The target is the medium subunit of a dehydratase from Bacillaceae, or possibly one domain of it, and the binder is a nanobody. All structures and binding effects here are model predictions, so experiments might show something different.

Target sequence: MEHKRIFIPILHREDIEPCALKEVCAGLEEEGVPYLLKQIKHENQNDSFTPLQVKVVIEDDKMMVYHEKIVSGEPYITEKKGNERLLGKNAARLVKGLPLTFVGEHERSFSN

Starting design: EVQLVESGGGLVQAGGSLRLSCVASGITISSDSMAWYRQPPGNERDWVATIGNGITGYADSVKGRFTVSRDNAKNTLYLQMNSLEPEDTATYYCWDYDDDIWGQGTLVTVSS

Backbone model:
């Protein structure tokens, strides 16, 4: 039976702190976009199923969002450690076609 | 040989609770990324909950009411559904991302 698999894969190394992963997930949840975490080895990331054309890759000191339509293979978004929630939010907004939140406009904690 | 089988669905009054089970055979699911989806009558399949690397996530419509969990000894994924509403009426499916396998579904009907 063929069914919609609506999600953004979050591909991460085995050494990534759980709290960092939870913050990326929170960013996606804020925007209402489904996701799944998958632990991977470095070299096997390029073969992941990406039904929404977007994937998140989390490495030691950087986090990236890739879009399949960028033929160069470069990440669309690169964020440093500490910006996990922003990264998740922008991955979701990329899938939804919404404007991204810039690093300069987004702090680690929002003032309301 | 490899199967996911959902159970625990049925008719329940609004405000009630049900626990769905998804029993895996032919594979071990203890470390797999898995999700629950639901298909309301006449509608597309919607994401409900995800579990991966011990981290859980939920659609906004079910947060605080539904809990996904896993019992490794029984090779079973659960969905505890509390405070059920008529809008929760759907066929519920479990999905294993790692093996790309769906269950056959279990029907939940919530009456007023």
């Amino acid at each position: 039976m063929e069914h919609k698999r609506i999600f953004i894969p979050i591909l991460h190394r085995e050494d990534i702190e759980p709290c960092a992963l939870k913050e990326v997930c929170a960013g996606l949840e804020e925007e209402g976009v489904p996701y799944l975490l998958k632990q991977i080895k470095h070299e096997n990331q390029n073969d992941s199923f990406t039904p929404l054309q977007v994937k998140v890759v989390i490495e030691d000191d950087k986090m990236m969002v890739y879009h399949e339509k960028i033929v160069s293979g470069e990440p669309y978004i690169t964020e440093k450690k500490g910006n996990e929630r922003l990264l998740g939010k922008n991955a979701a907004r990329l899938v939804k076609g919404l404007p991204l939140t810039f690093v300069g406009e987004h702090e680690r904690s929002f003032s309301n | 040989e490899v199967q996911l089988v959902e159970s625990g669905g049925g008719l329940v009054q609004a405000g009630g609770s049900l626990r769905l089970s998804c029993v895996a055979s032919g594979i071990t699911i203890s470390s797999d990324s898995m999700a629950w989806y639901r298909q309301p009558p006449g509608n597309e399949r919607d994401w409900v909950a995800t579990i991966g690397n011990g981290i859980t996530g939920y659609a906004d419509s079910v947060k605080g009411r539904f809990t996904v969990s896993r019992d490794n000894a029984k090779n079973t994924l659960y969905l505890q559904m509390n405070s059920l509403e008529p809008e929760d009426t759907a066929t519920y499916y479990c999905w294993d991302y790692d093996d790309d396998i769906w269950g056959q579904g279990t029907l939940v009907t919530v009456s007023s």

Residues are numbered sequentially along each chain, not by an antibody scheme. The starting design lies along the target strand that runs through Y35, L36, L37 and K38, which it meets with all three CDR loops. CDR2 also reaches a target helix at L21 and K22, while CDR3 and part of the framework meet the target's N-terminal loop, from H3 to F7. Each round alters the best design so far and is compared with it.

## Round 1: T50->N

Q: Binder T50, in CDR2, hydrogen-bonds to the backbone of target Y35 and packs against Y35 and L36. Would T50->N help or hurt the predicted interaction?

A: Hurt. The variant cannot be placed on the target with confidence, and T50 stays. Asparagine can also form hydrogen bonds, but it lacks threonine's methyl group and branched shape, which probably help it fit against this strand.

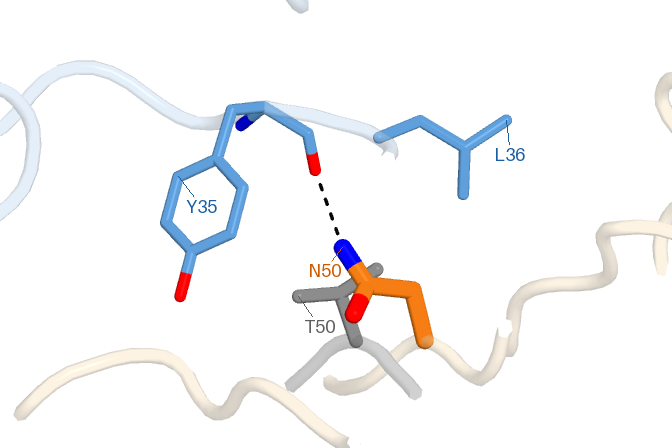
T50->N beside target Y35 and L36, with the old side chain gray, the new one orange and target residues blue. In every panel, a dashed line is a polar contact in that particular model; the description keeps to bonds found in a majority of the models.

## Round 2: W95->F

Q: Binder W95, in CDR3, rests against target R5, F7 and L36. Does W95->F reduce how well the binder holds on?

A: Yes, the predicted hold is reduced, and no reliable pose emerges. Tryptophan's broad double ring spans the target's N-terminal loop and strand, and phenylalanine may be too small to do the same. W95 is kept.

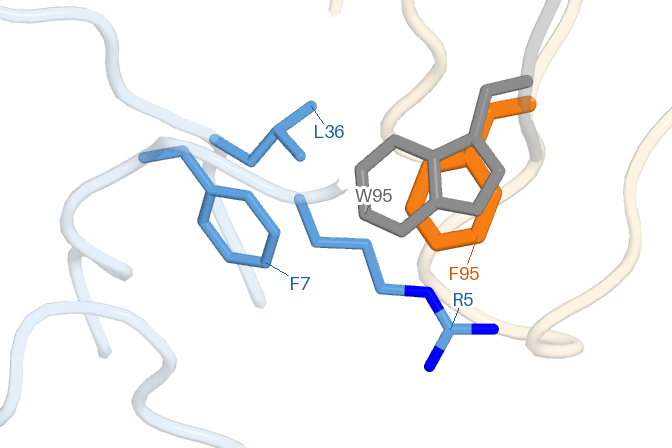
W95->F with target R5, F7 and L36.

## Round 3: I55->F

Q: Binder I55, in CDR2, nestles against target L21, K22 and L37. How does the I55->F variant bind compared with the best design so far?

A: It is predicted to bind more weakly, and its position is uncertain. Both residues are hydrophobic, so shape is the likely problem: a rigid ring may not fit between helix and strand. I55 remains.

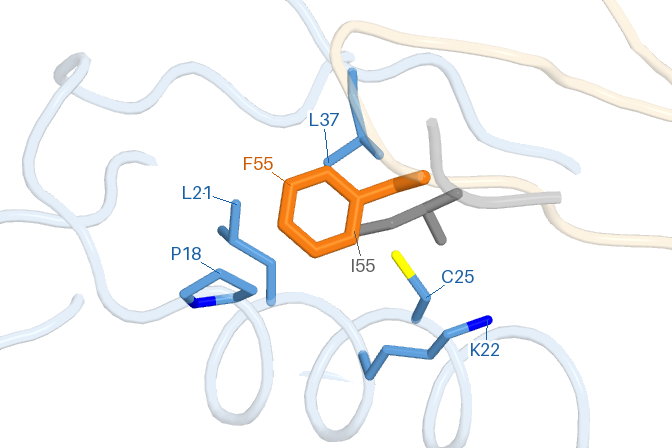
I55->F among target P18, L21, K22, C25 and L37.

## Round 4: Y58->F

Q: Binder Y58, in CDR2, only grazes target E29. After Y58->F, does binding go down?

A: No, predicted binding goes up instead, and F58 is carried forward. It brushes target E29 and Y35, while binder N53 now leans on target H12. Removing the hydroxyl may let CDR2 settle differently, though such faint contacts at position 58 do not explain the gain.

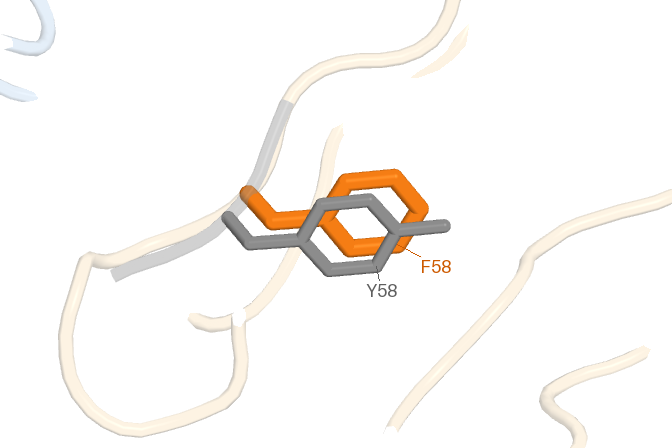
Y58->F, with no target residue near enough to draw.

## Round 5: S33->D

Q: Binder S33, in CDR1, sits against target L36 and hydrogen-bonds to the backbone of L37. Does S33->D tend to improve or spoil binding?

A: It spoils predicted binding badly, leaving no dependable pose. Aspartate is larger than serine and would bring a charge against a leucine and the strand backbone, probably with too little room or water around it. S33 stays.

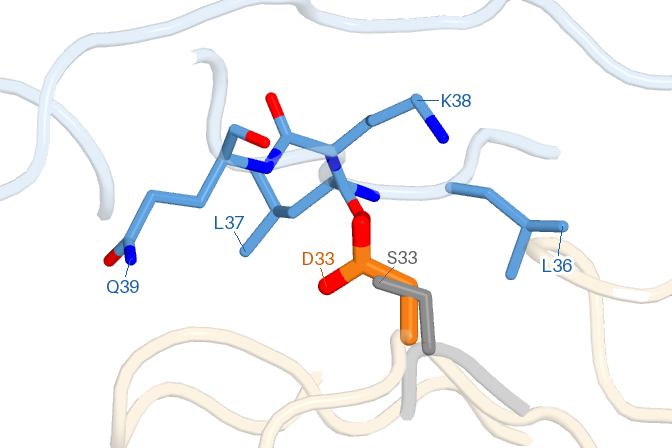
S33->D next to target L36, L37, K38 and Q39.

## Round 6: N53->S

Q: Binder N53, in CDR2, now lies against target H12. Is the N53->S variant likely to gain or lose affinity?

A: It is predicted to gain affinity, and S53 joins F58 in the best design so far. The serine forms a hydrogen bond with target H12. Its shorter side chain seems to put a hydroxyl at a suitable distance from the histidine, where asparagine merely touched it.

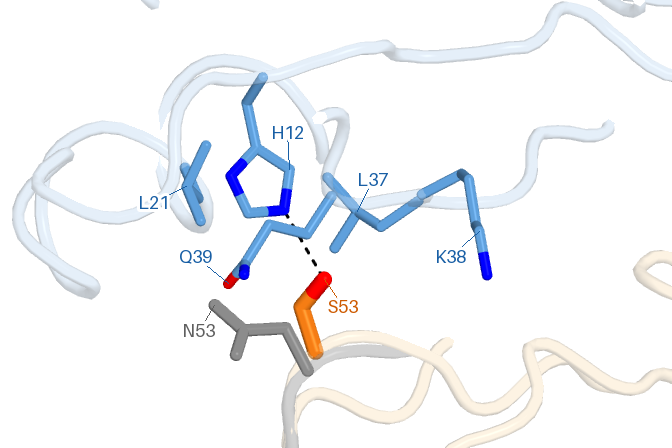
N53->S with target H12, L21, L37, K38 and Q39.

## Round 7: Y97->D

Q: Binder Y97, in CDR3, covers target F7, L36 and K38. Would Y97->D help or hurt the predicted interaction?

A: Hurt, so Y97 is retained. D97 still touches target L36 and forms a salt bridge with K38, but no longer reaches F7. Binder D98 stops packing against K38, while binder T50 picks up L36. The new charge pair apparently cannot repay the loss of an aromatic ring over a hydrophobic patch.

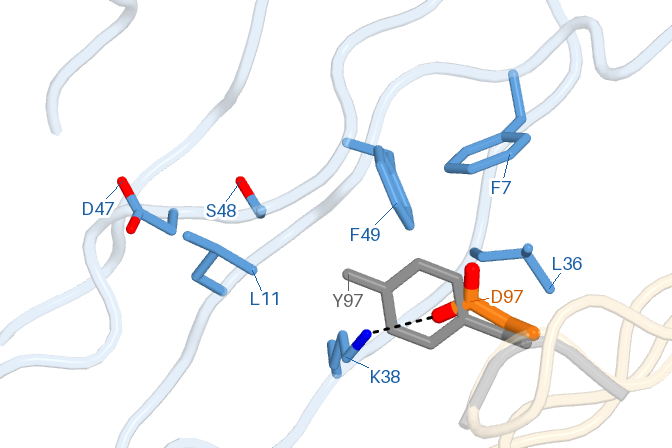
Y97->D with target residues including F7, L36, K38 and F49.

## Round 8: I55->L

Q: Binder I55 still contacts target L21, K22 and L37. Does I55->L loosen the binder's hold?

A: No, the predicted hold is about the same, and I55 stays. Leucine meets the same target residues. Binder S53 gains contact with target L37, while binder T50 loses its hydrogen bond to the Y35 backbone. Taken with the phenylalanine result, this suggests that the site accepts aliphatic side chains of this size more readily than a ring.

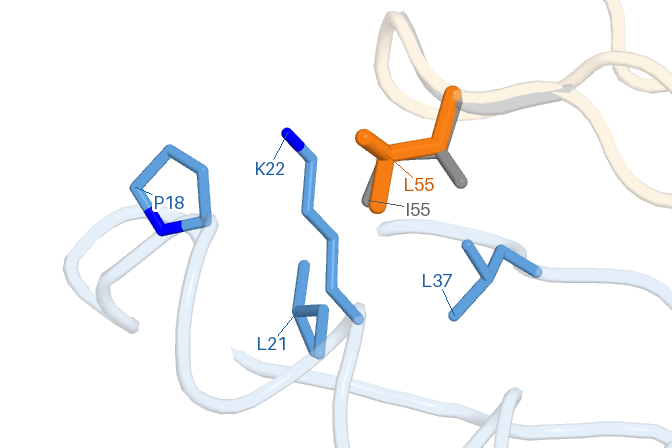
I55->L among target P18, L21, K22 and L37.

## Round 9: D98->N

Q: Binder D98, in CDR3, lies against target K38 and forms a salt bridge with it. How does the D98->N variant compare with the best design so far?

A: It is expected to bind more weakly, so D98 is kept. N98 has no lasting target contact. Binder S33 lets go of target L36, although binder T50, S53 and I55 gain contacts with target L36, L37 and C25, respectively. Asparagine is nearly the same shape as aspartate, which points to the lost negative charge as the cause.

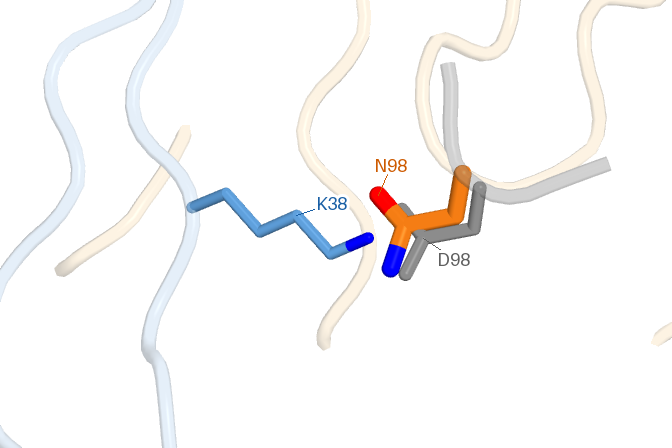
D98->N beside target K38.

## Round 10: G52->S

Q: Binder G52, in CDR2, makes only slight contact with target L37. After G52->S, does binding go down?

A: Yes, predicted binding drops sharply, and G52 remains. Yet S52 packs against target L37 and hydrogen-bonds to its backbone. Binder S53 also reaches L37, and binder T50 shifts its packing from target Y35 to L36. The added contacts do not account for the drop; perhaps the loop needs glycine's backbone freedom or its lack of a side chain.

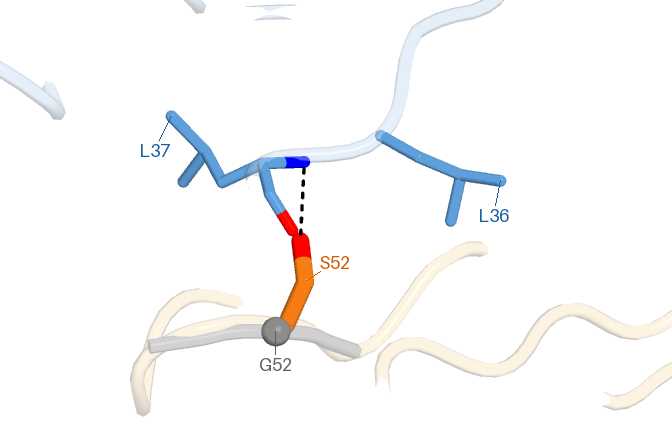
G52->S with target L36 and L37.

## Round 11: D100->W

Q: Binder D100, in CDR3, forms a salt bridge with target R5. Does D100->W tend to improve or spoil binding?

A: It spoils it severely in the prediction, and no trustworthy pose is found. Tryptophan cannot supply the salt bridge, and its bulk may also crowd the target's N-terminal loop. D100 stays.

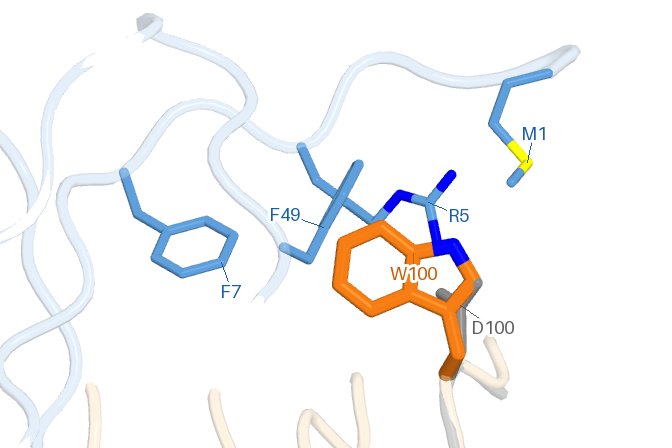
D100->W laid onto the earlier design's pose, with target M1, R5, F7 and F49.

## Round 12: G57->L

Q: Binder G57, in CDR2, lightly touches target E29 and Y35. Is the G57->L variant likely to gain or lose affinity?

A: It is predicted to lose a great deal, and where it would sit is unclear. Glycine may let the binder's backbone approach the target so closely that there is no space for leucine. G57 is retained.

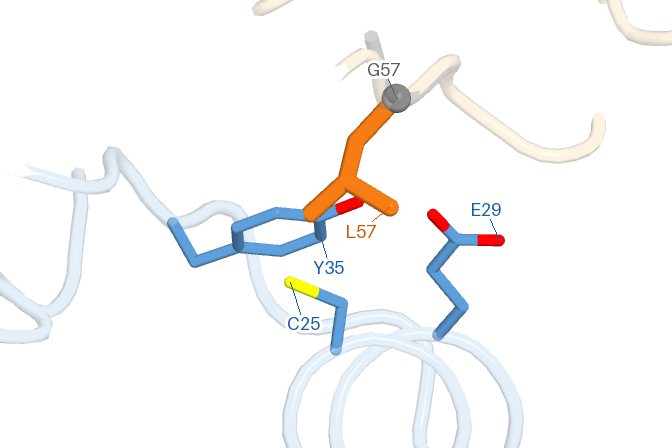
G57->L laid onto the earlier design's pose, with target C25, E29 and Y35.

## Round 13: S33->L

Q: Binder S33 still touches target L36 and bonds to the L37 backbone. Would S33->L help or hurt the predicted interaction?

A: Hurt, and by a lot, with no convincing pose. Leucine might seem a natural partner for target L36, but it adds bulk and removes the hydroxyl. Since aspartate also fares badly, this position probably needs a small, neutral hydrogen-bonding residue. S33 is kept.

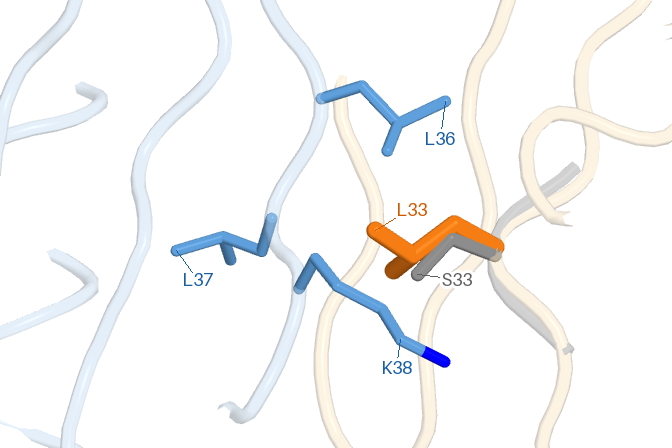
S33->L laid onto the earlier design's pose, with target L36, L37 and K38.

## Round 14: D100->E

Q: Binder D100 remains paired with target R5. Does D100->E reduce how well the binder holds on?

A: Yes, the predicted hold weakens, and D100 stays. Despite keeping the charge, E100 loses the salt bridge and only skims target F49. Binder S33 and D98 stop packing against target L36 and K38, while binder T50 and S53 gain L36 and L37. The extra methylene probably misplaces the carboxylate, so both replacements here point to a need for aspartate's length as well as its charge.

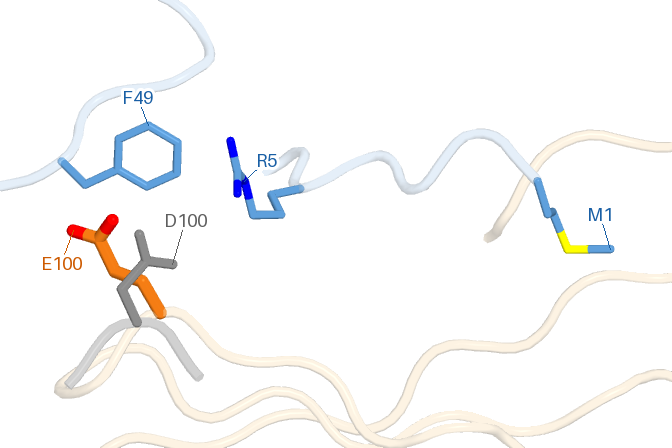
D100->E with target M1, R5 and F49.

## Round 15: G57->A

Q: Binder G57 sits at the fringe of target E29 and Y35. How does the G57->A variant bind compared with the best design so far?

A: It binds more weakly in the prediction, so G57 remains. A57 presses on target Y35, binder T50 trades its packing on Y35 for L36, and binder W95 and Y97 reach target F49. Binder Y37 loses its hydrogen bond to the backbone of target I6. Even a methyl group seems enough to nudge the binder out of position.

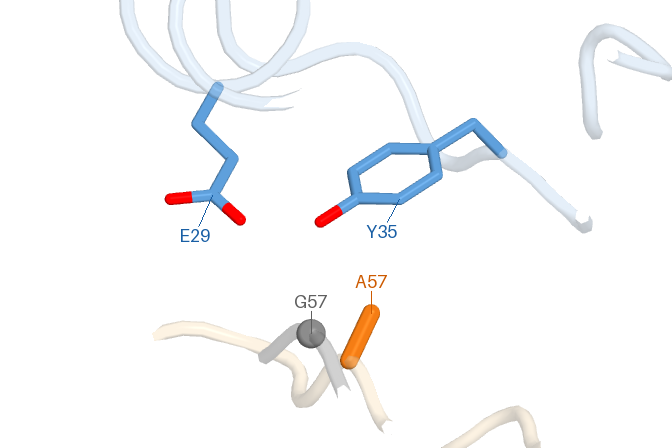
G57->A beside target E29 and Y35.

## Round 16: S31->M

Q: Binder S31, in CDR1, has no consistent contact with the target. After S31->M, does binding go down?

A: No, it is predicted to go up, and M31 is carried forward with S53 and F58. Methionine makes no consistent target contact either, so the contacts offer no explanation. An indirect effect on the shape of CDR1 is possible, but that is a guess.

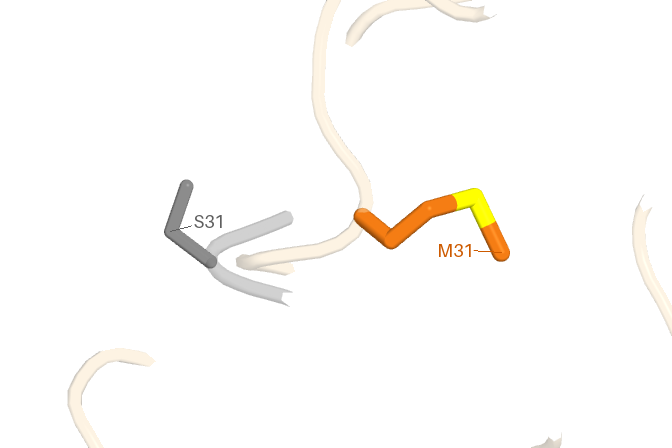
S31->M with the old binder laid onto the new pose and no target residue near enough to draw.

## Round 17: G57->S

Q: Binder G57 still just grazes target E29 and Y35. Does G57->S tend to improve or spoil binding?

A: It greatly spoils predicted binding, and G57 is kept. S57 packs against target Y35, but binder W47 and T50 stop doing so, and binder Y37 again loses its bond to the target I6 backbone. Binder T50, S53 and Y97 gain contacts with target L36, L37 and F49, respectively. With leucine, alanine and serine all unfavorable, the likeliest reading is that a side chain here disturbs the fit around Y35.

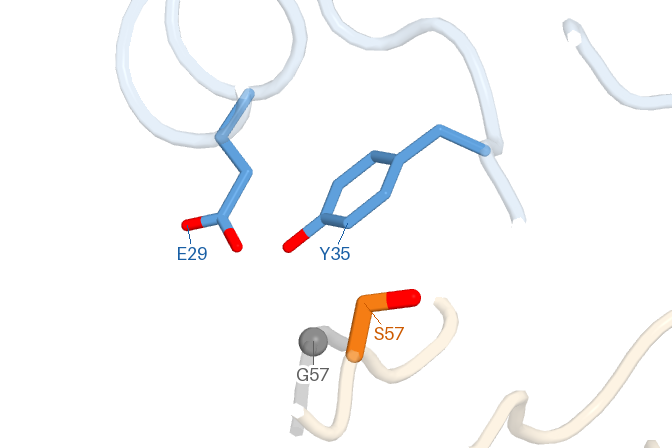
G57->S beside target E29 and Y35.

## The overall best design

The best design combines S31->M + N53->S + Y58->F. It is predicted to bind far better than the starting design, with a confidently modelled interface.

Final sequence: EVQLVESGGGLVQAGGSLRLSCVASGITISMDSMAWYRQPPGNERDWVATIGSGITGFADSVKGRFTVSRDNAKNTLYLQMNSLEPEDTATYYCWDYDDDIWGQGTLVTVSS

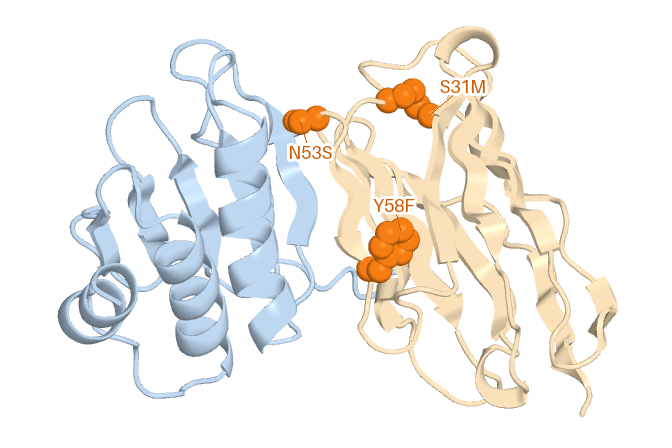
The final complex, with the target pale blue, the binder pale orange and the side chains that differ from the start as orange spheres.

## What this target wants

Along the target strand from Y35 to L37, the predictions favor a close fit with small residues: binder S33 and T50 for backbone hydrogen bonds, and glycines at binder positions 52 and 57. They favor large aromatics, binder W95 and Y97, over target F7 and L36, and isoleucine or leucine at binder position 55 against target L21, K22 and L37. Aspartates at binder positions 98 and 100 suit target K38 and R5, and serine at 53 suits target H12. Binder M31 and F58 are also favored, for unclear reasons.

The framework contributes too, although no round changes it. Binder E44 and K63 form salt bridges with target K4 and E29, binder Y37 bonds to the target I6 backbone, and binder R45, W47 and W102 rest against target H3, R5, P34 and Y35.

The predictions argue against adding bulk at binder positions 33, 52 and 57, placing a ring at 55, shrinking the CDR3 aromatics, neutralizing D98 or lengthening D100. A new contact alone is no sign of progress: several variants gain one, yet are predicted to bind more weakly.